Side chains at the interface of a minibinder and a metallo-beta-lactamase

The surface that the binder covered on its target, a subclass B3 metallo-beta-lactamase from Undibacterium, consisted mainly of three loops and the side of a helix. Acidic and polar groups lay there alongside a tryptophan and an isoleucine, and the 72-residue minibinder met them with two helices. All structures and binding outcomes described here were predicted by computation, and none was measured in a laboratory.

Target sequence: MNFQIRPLLLITSIAILSHTQTANANRIGIKMPSEPKLASAPTACKSLDDWNEPTHARRIYGNTWYVGTCGISVVLIATPNGHVLIDSAPEKASEAVRQNILSLGVKLNDIKTILITHEHHDHMGGLASVQAATGAKVLSRSNIVDVLKSGKNDRRDPQFNELSGFDPVANVHAFEDASTITIGDKKIQHLPMSGHAPGGSGWTWQECEKSVCKNLVFADSLGSISDATYRYSAPDSLANALRESSQLVAKTTCDILITGHGTASNLLARLDQKAPLIDPKACLIYAERGAQALLNRLTQEKSEYNK

Starting binder: NVGRAHLVYLRNIVLDGQSFDSIKSQFKHFFEKQKNNPEAAEVIRVLKEIMKKPPIEGMELLREFIEEYLSR

Co-folded model of the target and the binder:
């Protein structure tokens, strides 16, 4: 008489997993970055394209930070399982980059992985110095491993006669094109972006703030710049690769565009809240601009050839 | 001559749609490589004066210099 089985609801209990979702602050020995307490960094750049002019670090979104100079983007992606650095700026700027990283409370030897956008001095000429200071692995496309190890530019680079070399890089390891670099729960997707240089790379990953997640894209240059001797209309040129790179960027899910030269995306003004940070159309606009620049260059070359 | 080659390079950067400040950064790099090369001396001298100008005026002077020099 009178058994009502209460549905024990359990209850769900839930196994409450929540405790593992926020454990990043509990990792022994890996310091997550925080806003600098010191206001010692310059707040204004004299030139937004100066490769070497120091500027302070800025949060981009979530655990992704700008640690570059006024003219060159360097990006720190922080994880409880080790940090990732993308690019290094020139050798002359490597101390400014290191000081930006330190200003966030990050230990240099907690940077475990270094990635690059492409094998030019302005973006990665300080890589040997930063690698030595961190002990990090440098992950490289297979087609530029020898360039990084030797510090000597590839003769097939469109800018070959205008480029400088750089110090040979230690601890270089190849990765497979279009693969995912995984650091704990962080997934950083490679975008093969040959064209501006033979080894060009974009990178995309997700960051979240209070459960609002955004797709960040560090796109490589889509510029069709060359020295005086290179022809994009030549049959073995990087023109087709550059075109494919523009198409890839145009179809990439993108909330926040980052460019190696920040002025290509108005980056520092966006990080300083003087323009919108988030723009889902920015990668498409960037890709269309690159594609138009290549078309203009090929048209100019055709005009000169037919004379 | 390396001066002429650098002006062709800067013209290619202008064609790409880059800013005057981006061009200044490339010239600074060229200057460090070629500052003691007599073949670059005229180009360096003129570009140093152009790069002192505000961006709109500097870009106009740069285009004029490139056109004049490359037509020689």
């Amino acid at each position: 008489m009178n058994f009502q089985i209460r549905p024990l609801l359990l209850i769900t209990s839930i196994a409450i997993l929540s405790h593992t979702q926020t454990a990043n602050a509990n990792r022994i020995g890996i310091k997550m970055p925080s806003e600098p307490k010191l206001a010692s960094a310059p707040t204004a750049c004299k030139s937004l394209d100066d490769w070497n002019e120091p500027t302070h670090a800025r949060r981009i979104y979530g655990n992704t930070w700008y640690v570059g100079t006024c003219g060159i983007s360097v990006v720190l992606i922080a994880t409880p399982n080790g940090h990732v650095l993308i690019d290094s700026a020139p050798e002359k700027a490597s101390e400014a980059v290191r000081q930006n990283i330190l200003s966030l409370g990050v230990k240099l030897n907690d940077i475990k992985t270094i990635l690059i956008t492409h094998e030019h001095h302005d973006h990665m000429g300080g890589l040997a110095s930063v690698q030595a200071a961190t002990g990090a692995k440098v992950l490289s496309r297979s087609n530029i491993v020898d360039v990084l190890k030797s510090g000597k530019n590839d003769r097939r680079d469109p800018q070959f006669n205008e480029l400088s070399g750089f110090d040979p890089v230690a601890n270089v390891h190849a990765f497979e094109d279009a693969s995912t670099i995984t650091i704990g729960d962080k997934k950083i997707q490679h975008l093969p972006m040959s064209g501006h240089a033979p080894g060009g790379s974009g990178w995309t990953w997700q960051e979240c703030e209070k459960s609002v997640c955004k797709n960040l894209v560090f796109a490589d240059s889509l510029g069709s710049i060359s020295d005086a001797t290179y022809r994009y209309s030549a049959p073995d040129s990087l023109a087709n690769a550059l075109r494919e790179s523009s198409q890839l960027v145009a179809k990439t899910t993108c909330d926040i565009l980052i460019t190696g030269h920040g002025t290509a995306s108005n980056l520092l003004a966006r990080l300083d809240q003087k323009a919108p940070l988030i723009d889902p159309k920015a990668c498409l606009i960037y890709a269309e601009r690159g594609a138009q620049a290549l078309l203009n260059r090929l048209t100019q070359e055709k005009s000169e050839y037919n004379k | 001559n390396v001066g002429r080659a650098h002006l062709v390079y800067l013209r290619n950067i202008v064609l790409d749609g880059q800013s005057f400040d981006s061009i200044k950064s490339q010239f600074k790099h060229f200057f460090e490589k070629q500052k003691n090369n007599p073949e670059a001396a005229e180009v360096i001298r003129v570009l140093k004066e152009i790069m002192k100008k505000p961006p709109i005026e500097g870009m106009e002077l740069l285009r004029e210099f490139i056109e004049e020099y490359l037509s020689r």

Helix 1 of the binder lay against the target loop around Ile225 and the target helix bearing Gln300 and Glu304. Helix 2 covered the target's Asp49, Asp50 and Trp51, and both helices reached the loop around Glu162. Each design made two changes to the current lead, meaning the best binder up to that point, and was compared with it.

1. Binder Asp16 was changed to Ile and Lys33 to Tyr. Asp16, in helix 1, had rested on target Gly223 and Ile225 and hydrogen-bonded to the Ser224 backbone; Lys33, in helix 2, had bonded to the backbone of target Glu162 and Leu163. Computed binding went down sharply. Ile16 kept only the Ile225 contact, and Tyr33 lay against target Ser164. Trading hydrogen bonds for packing was probably costly, despite a new salt bridge from binder Glu32 to target Lys92.

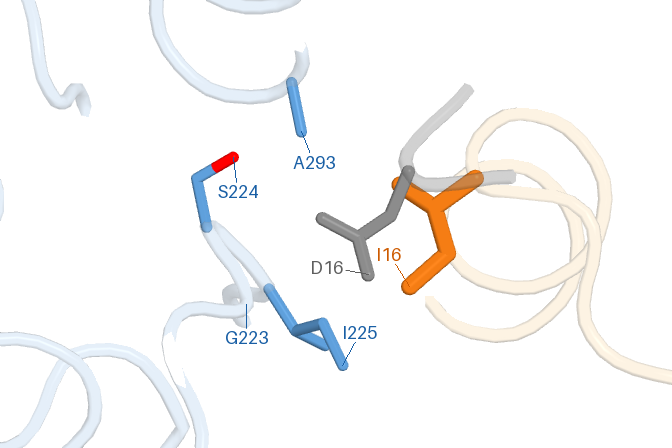
Asp16 to Ile, with the old side chain in gray, the new one in orange, and target Gly223, Ser224, Ile225 and Ala293 in blue. The close-ups each come from a single predicted structure, whose polar contacts are dashed; only those that persist from model to model count as bonds in the text.

2. In helix 2, Ser25 was changed to Pro and Gln34 to Lys. Ser25 had touched target Trp51 and hydrogen-bonded to the Asp49 backbone, while Gln34 had no lasting contact. The design ranked better and became the current lead. Pro25 gave up the hydrogen bond but stayed against Trp51, Lys34 found no partner, and binder Asp21 stopped pressing on the like-charged target Asp49. Proline's nonpolar ring may suit the tryptophan, although neither change was tested alone.

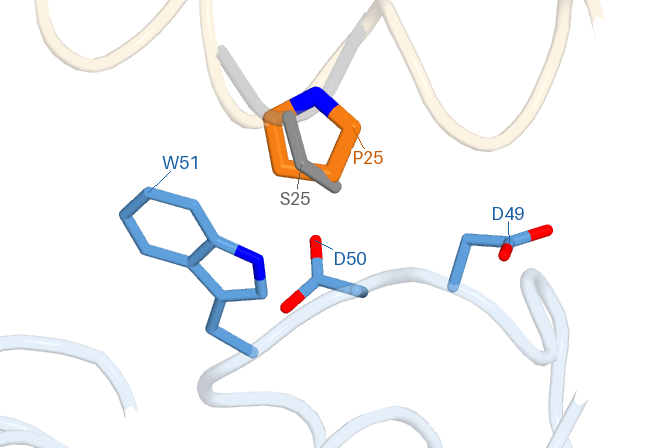
Ser25 to Pro beside target Asp49, Asp50 and Trp51.

3. Binder Ile13, which sat against target Ile225, was changed to Phe, and Asp21, close to target Asp49, to His. The pair was expected to hurt binding. Phe13 still met Ile225 and His21 touched Asp49, but binder Tyr9, Lys28 and His29 lost their respective contacts with target Ile225, Asp50 and Trp51. The bulkier rings may have nudged both helices out of place.

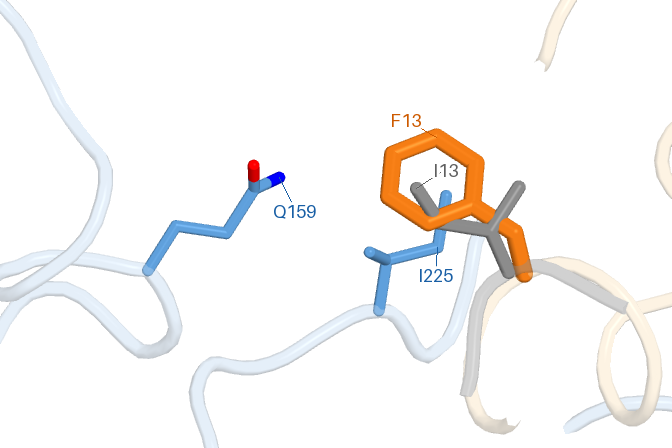
Ile13 to Phe near target Gln159 and Ile225.

4. Binder Asn12 was changed to Glu and Asp21 to Tyr. Asn12, in helix 1, had hydrogen-bonded to both the backbone and side chain of target Ser226, and Asp21 had lain near target Asp49. This design ranked far worse. The binder docked differently, with Glu12 on target Ala293 and Tyr21 on target Trp51. A carboxylate cannot donate hydrogen bonds as an amide does, which may have helped dislodge helix 1.

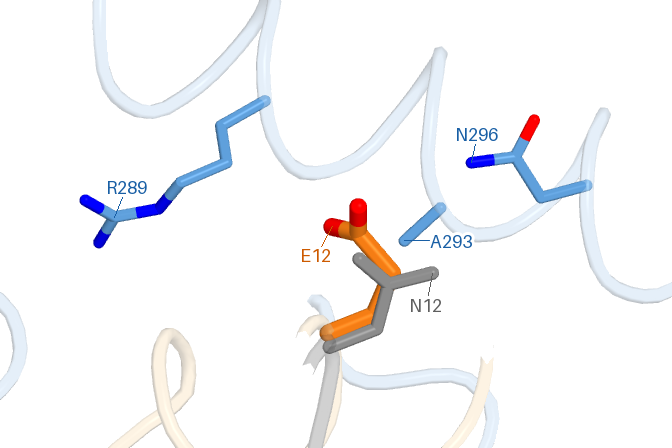
Asn12 to Glu near target Arg289, Ala293 and Asn296, with the old binder laid onto the new pose.

5. Binder His6 was changed to Phe and Ser22 to Ile. His6, in helix 1, had hydrogen-bonded to target Glu162, whereas Ser22, in helix 2, only grazed target Asp49. The binder was predicted to bind more weakly. Phe6 made just a glancing contact with Glu162, as did Ile22 with target Asp49 and Thr263. A polar bond had apparently been surrendered for nonpolar groups that found little to cover.

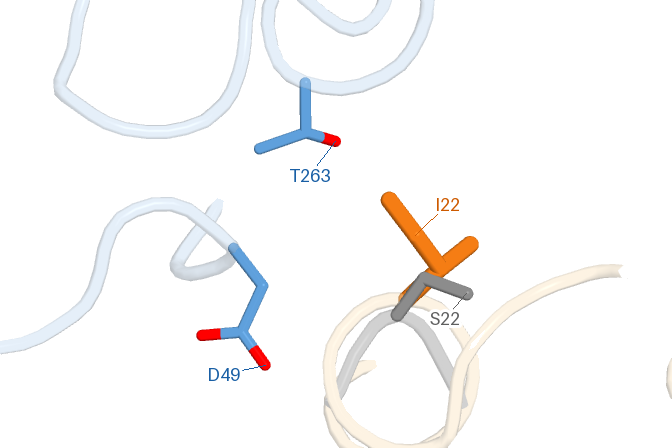
Ser22 to Ile with target Asp49 and Thr263.

6. In helix 1, Ile13 was changed to Asp and Asp16 to Trp. Both had touched target Ile225, and Asp16 also engaged Gly223 and the Ser224 backbone. Computed binding fell steeply, and the binder could not be placed reliably. A charge beside the nonpolar Ile225, or a large ring where a short hydrogen-bonding group had fitted, could each have been responsible.

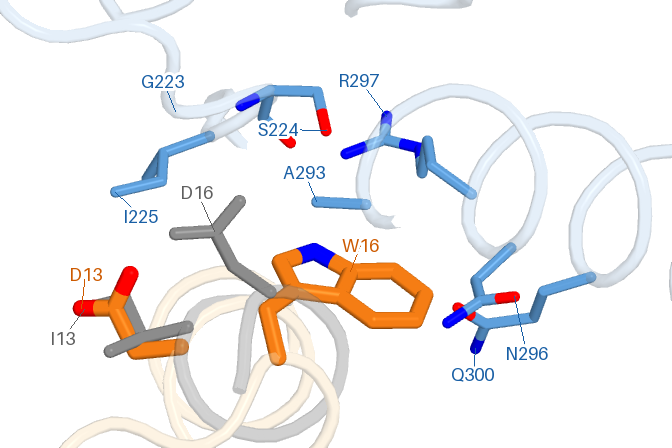
Asp16 to Trp and Ile13 to Asp, with target residues including Gly223, Ser224 and Ile225.

7. Binder Arg11 was changed to Ser and Lys33 to Val. Arg11 had formed a salt bridge from helix 1 to target Glu304, and Lys33 had bonded to the backbone of target Leu163. The design was predicted to bind far worse. It settled in another orientation, where neither new residue held a contact. Both short, neutral side chains presumably lacked the reach and charge to tether the binder.

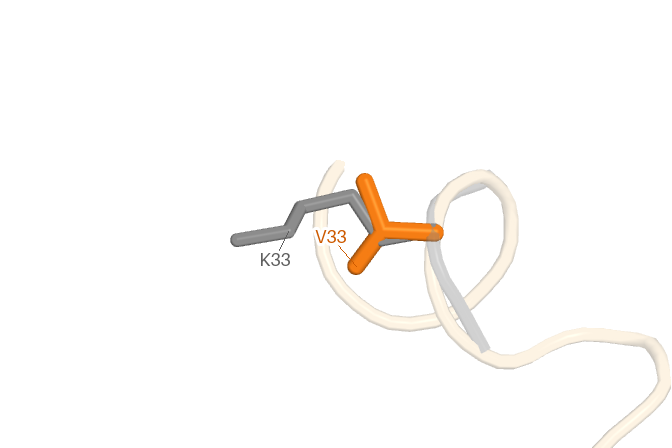
Lys33 to Val, with the old binder laid onto the new pose and no target residue near enough to draw.

8. Binder Leu15 was changed to Glu and His29 to Trp. Leu15 had lain along target Asn296, Arg297 and Gln300; His29 had touched target Trp51 and His121 and hydrogen-bonded to His121 and Ser164. The design ranked worse. Glu15 bonded to Gln300 but came close to the negative target Glu304, while Trp29 kept the packing without the hydrogen bonds. Binder Asn12 and Asp16 each lost a hydrogen bond too, so repulsion and weakened polar contacts may both have contributed.

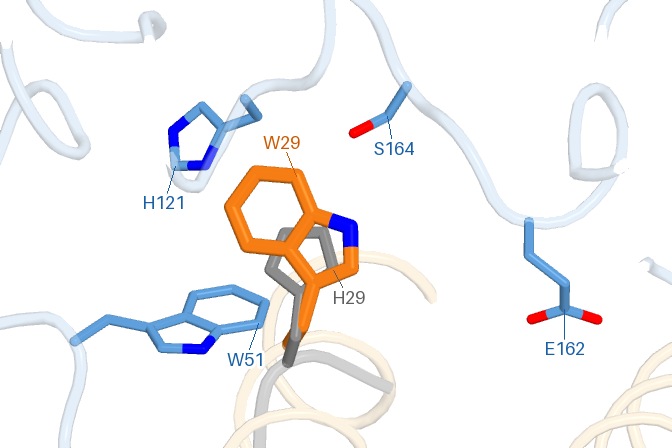
His29 to Trp among target Trp51, His121, Glu162 and Ser164.

9. Binder His6, hydrogen-bonded to target Glu162, was changed to Arg, and Ser22, at the fringe of target Asp49, to His. These changes were expected to hurt badly. Arg6 did form a salt bridge with Glu162, and His22 reached target His261. However, binder Pro25 and Gln26 left target Trp51, and Lys28 lost its bridge to target Asp50. The loosening of helix 2 seemed to outweigh the local gains.

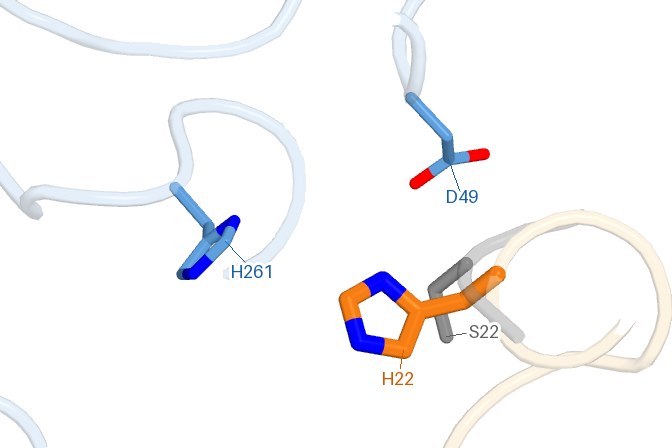
Ser22 to His with target Asp49 and His261.

10. Binder Tyr9 was changed to Phe and Glu32 to Pro. Tyr9 had nestled among target Gln159, Glu162, Ile225 and Ser226, hydrogen-bonding to Gln159, and Glu32 had paired with target Lys92. The design ranked far worse and gave no trustworthy complex. Phenylalanine lacks tyrosine's hydroxyl, while proline removes a charge and can break a helix, so either change might explain the loss.

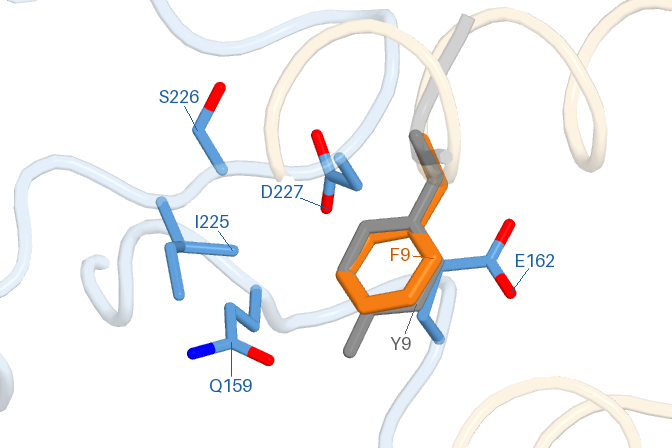
Tyr9 to Phe, laid onto the earlier design's pose, with target Gln159, Glu162, Ile225, Ser226 and Asp227.

11. Binder Arg11, the salt-bridge partner of target Glu304, was changed to His, and Asp21, near target Asp49, to Lys. Computed binding went far down. In a rearranged complex, His11 touched target Ala293 and hydrogen-bonded to Asn296, while Lys21 met target Ser47 and the Lys46 backbone without pairing with Asp49. As in design 7, the binder moved when Arg11 was absent, suggesting that its bridge helped fix the orientation.

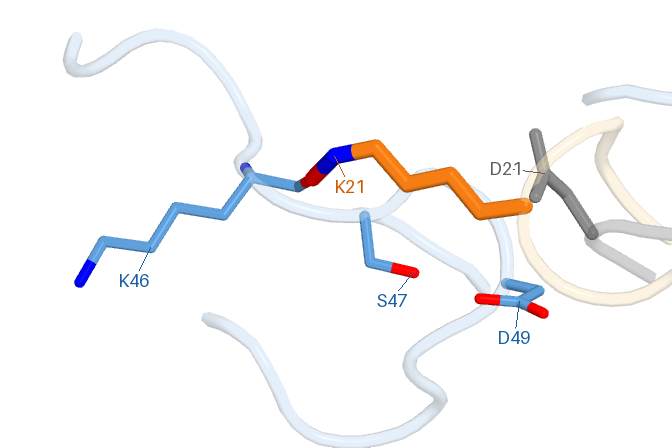
Asp21 to Lys with target Lys46, Ser47 and Asp49.

12. Binder Ala5 was changed to Ile and Pro25 to Asn. Ala5, in helix 1, had scarcely reached target Glu162 and Ala228, and Pro25 had rested on target Trp51. The binder was predicted to bind much more weakly. Ile5 pressed against Ala228, and Asn25 only brushed Trp51. Binder His6, Ile13 and Gln26 also lost contacts, perhaps because the extra bulk at position 5 wedged the surfaces apart.

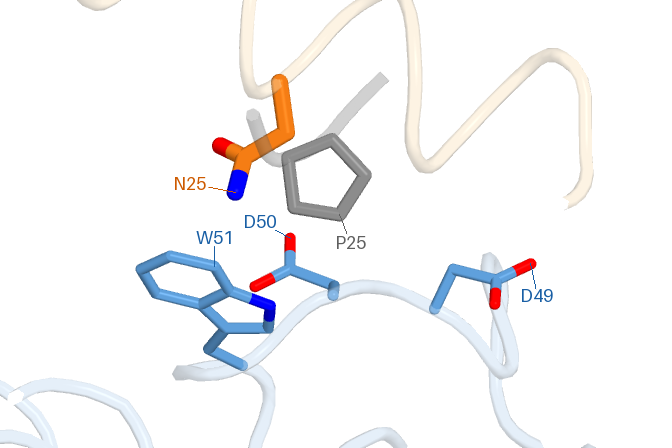
Pro25 to Asn beside target Asp49, Asp50 and Trp51.

13. In helix 2, Asp21 was changed to Gly and Lys33 to Arg. Asp21 had faced target Asp49, and Lys33 had bonded to the backbone of target Leu163. The design was predicted to bind more tightly and became the current lead. Gly21 hardly touched Asp49, while Arg33 lay against target Glu162, forming a salt bridge and a hydrogen bond to its backbone. Both charge relief and the arginine's grip plausibly helped, although removing Asp21 had not been enough in designs 3, 4 and 11.

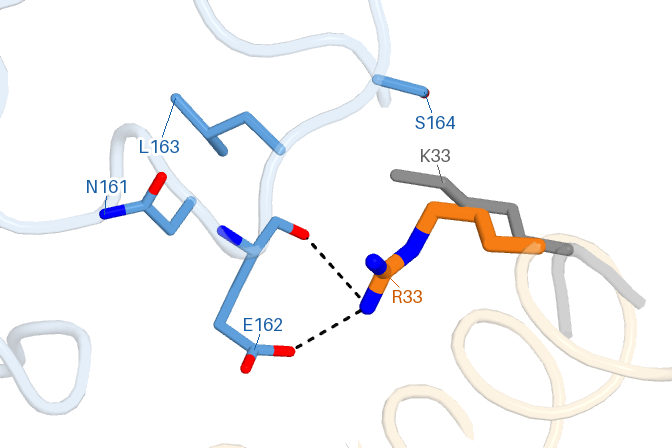
Lys33 to Arg with target Asn161, Glu162, Leu163 and Ser164.

14. In helix 1, Leu15 was changed to Pro and Asp16 to Ala. Leu15 had covered target Asn296, Arg297 and Gln300, and Asp16 had held the target loop from Gly223 to Ile225. The design ranked far worse. Pro15 made no stable contact, Ala16 only skimmed Ile225, and binder Ile13 came away from it. Smaller side chains, and possibly a proline kink, appeared to undo this patch.

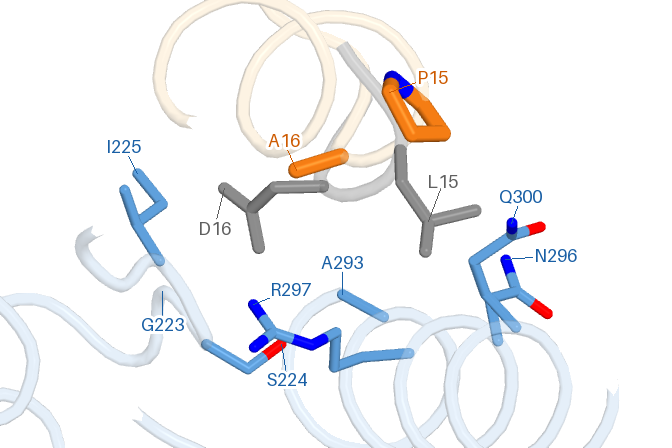
Leu15 to Pro and Asp16 to Ala, with target residues including Ser224, Ile225, Asn296, Arg297 and Gln300.

15. Binder Ile13 was changed to Glu and His29 to Gln. Ile13 had leaned on target Ile225, and His29 had touched target Trp51 while hydrogen-bonding to Ser164. Computed binding dropped greatly, leaving no dependable model of the contacts. The result echoed design 6 and suggested that Ile225 was a poor neighbor for an acid, though losing the histidine ring may also have mattered.

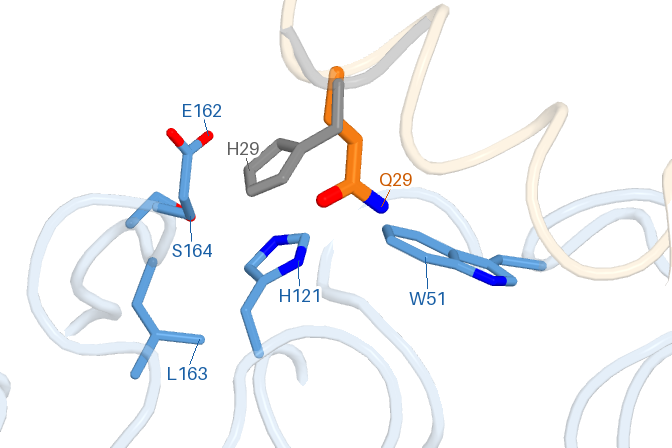
His29 to Gln, laid onto the earlier design's pose, with target residues including Trp51, His121 and Ser164.

16. Binder Asp16 was changed to Gly and Glu32 to Pro. Asp16 had engaged target Gly223, Ser224 and Ile225, and Glu32 had bridged to target Lys92. The design was predicted to bind far worse, and its position on the target was uncertain. Each change removed a polar contact group and introduced a residue that tends to destabilize helices, so both fit and fold may have suffered.

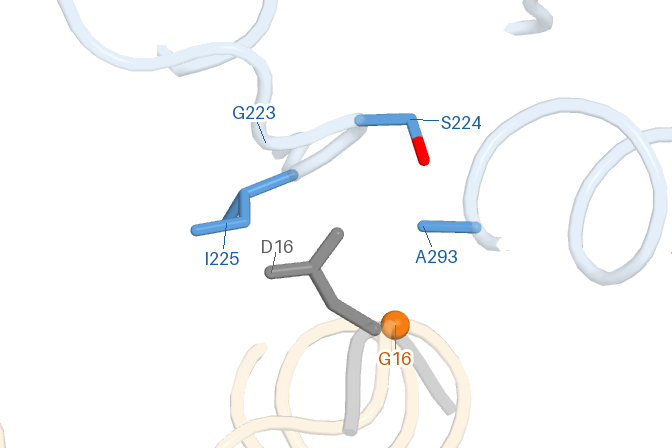
Asp16 to Gly with target Gly223, Ser224, Ile225 and Ala293.

17. Binder His6 was changed to Phe and Pro25 to Asn. His6 had hydrogen-bonded to target Glu162, and Pro25 had sat against target Asp49 and Trp51. Computed binding was essentially unchanged, and the current lead was kept. Phe6 barely reached Glu162, but Asn25 lay on Trp51 and bonded to the backbone of Asp49 and Trp51. Binder Gln18 also gained packing with target Ile225, and binder Ser19 a hydrogen bond to Asp49. These gains may have offset the lost bond, and they cautioned against blaming Phe6 alone for design 5 or Asn25 alone for design 12.

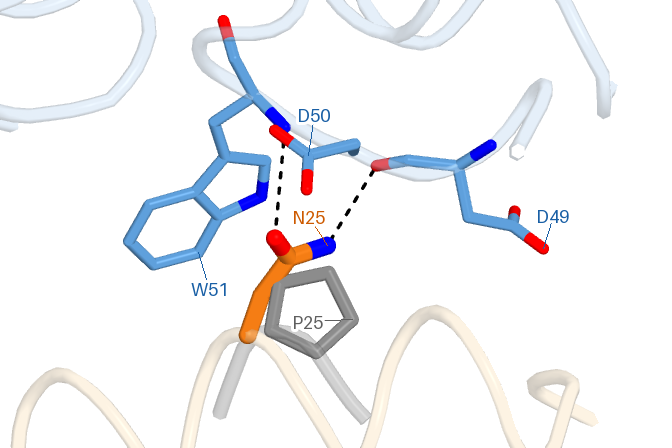
Pro25 to Asn with target Asp49, Asp50 and Trp51.

The best binder overall was design 13, which carried Asp21 to Gly, Ser25 to Pro, Lys33 to Arg and Gln34 to Lys. It ranked far better than the starting binder, and its interface was predicted with confidence.

Final binder: NVGRAHLVYLRNIVLDGQSFGSIKPQFKHFFERKKNNPEAAEVIRVLKEIMKKPPIEGMELLREFIEEYLSR

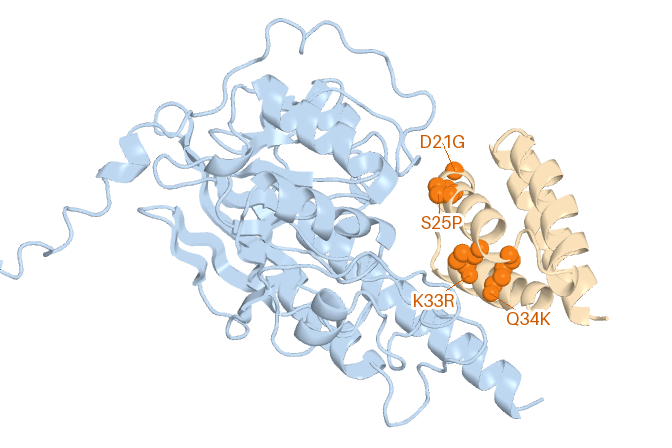
The whole final complex, with the target in pale blue, the binder in pale orange and the side chains that differ from the start as orange spheres.

Because changes came in pairs, the preferences of single positions remained inferences. On binder helix 1, the predictions favored Tyr9 and an aliphatic Ile13 against target Ile225, the short polar Asn12 and Asp16 bonding to that loop's backbone, Leu15 along the target helix, and Arg11 reaching target Glu304. On helix 2, they favored Pro25, Gln26 and His29 around target Trp51, with asparagine a possible alternative at 25, and a tiny, neutral residue at 21. They also favored complementary charges, with binder Lys28, Glu32 and Arg33 opposite target Asp50, Lys92 and Glu162.

The predictions went against designs with acids at binder positions 12, 13 or 15, added bulk at 5 or 22, proline at 15 or 32, or any tested replacement of Arg11 or Asp16. They favored new contacts that left the hold on target Ile225 and Trp51 intact.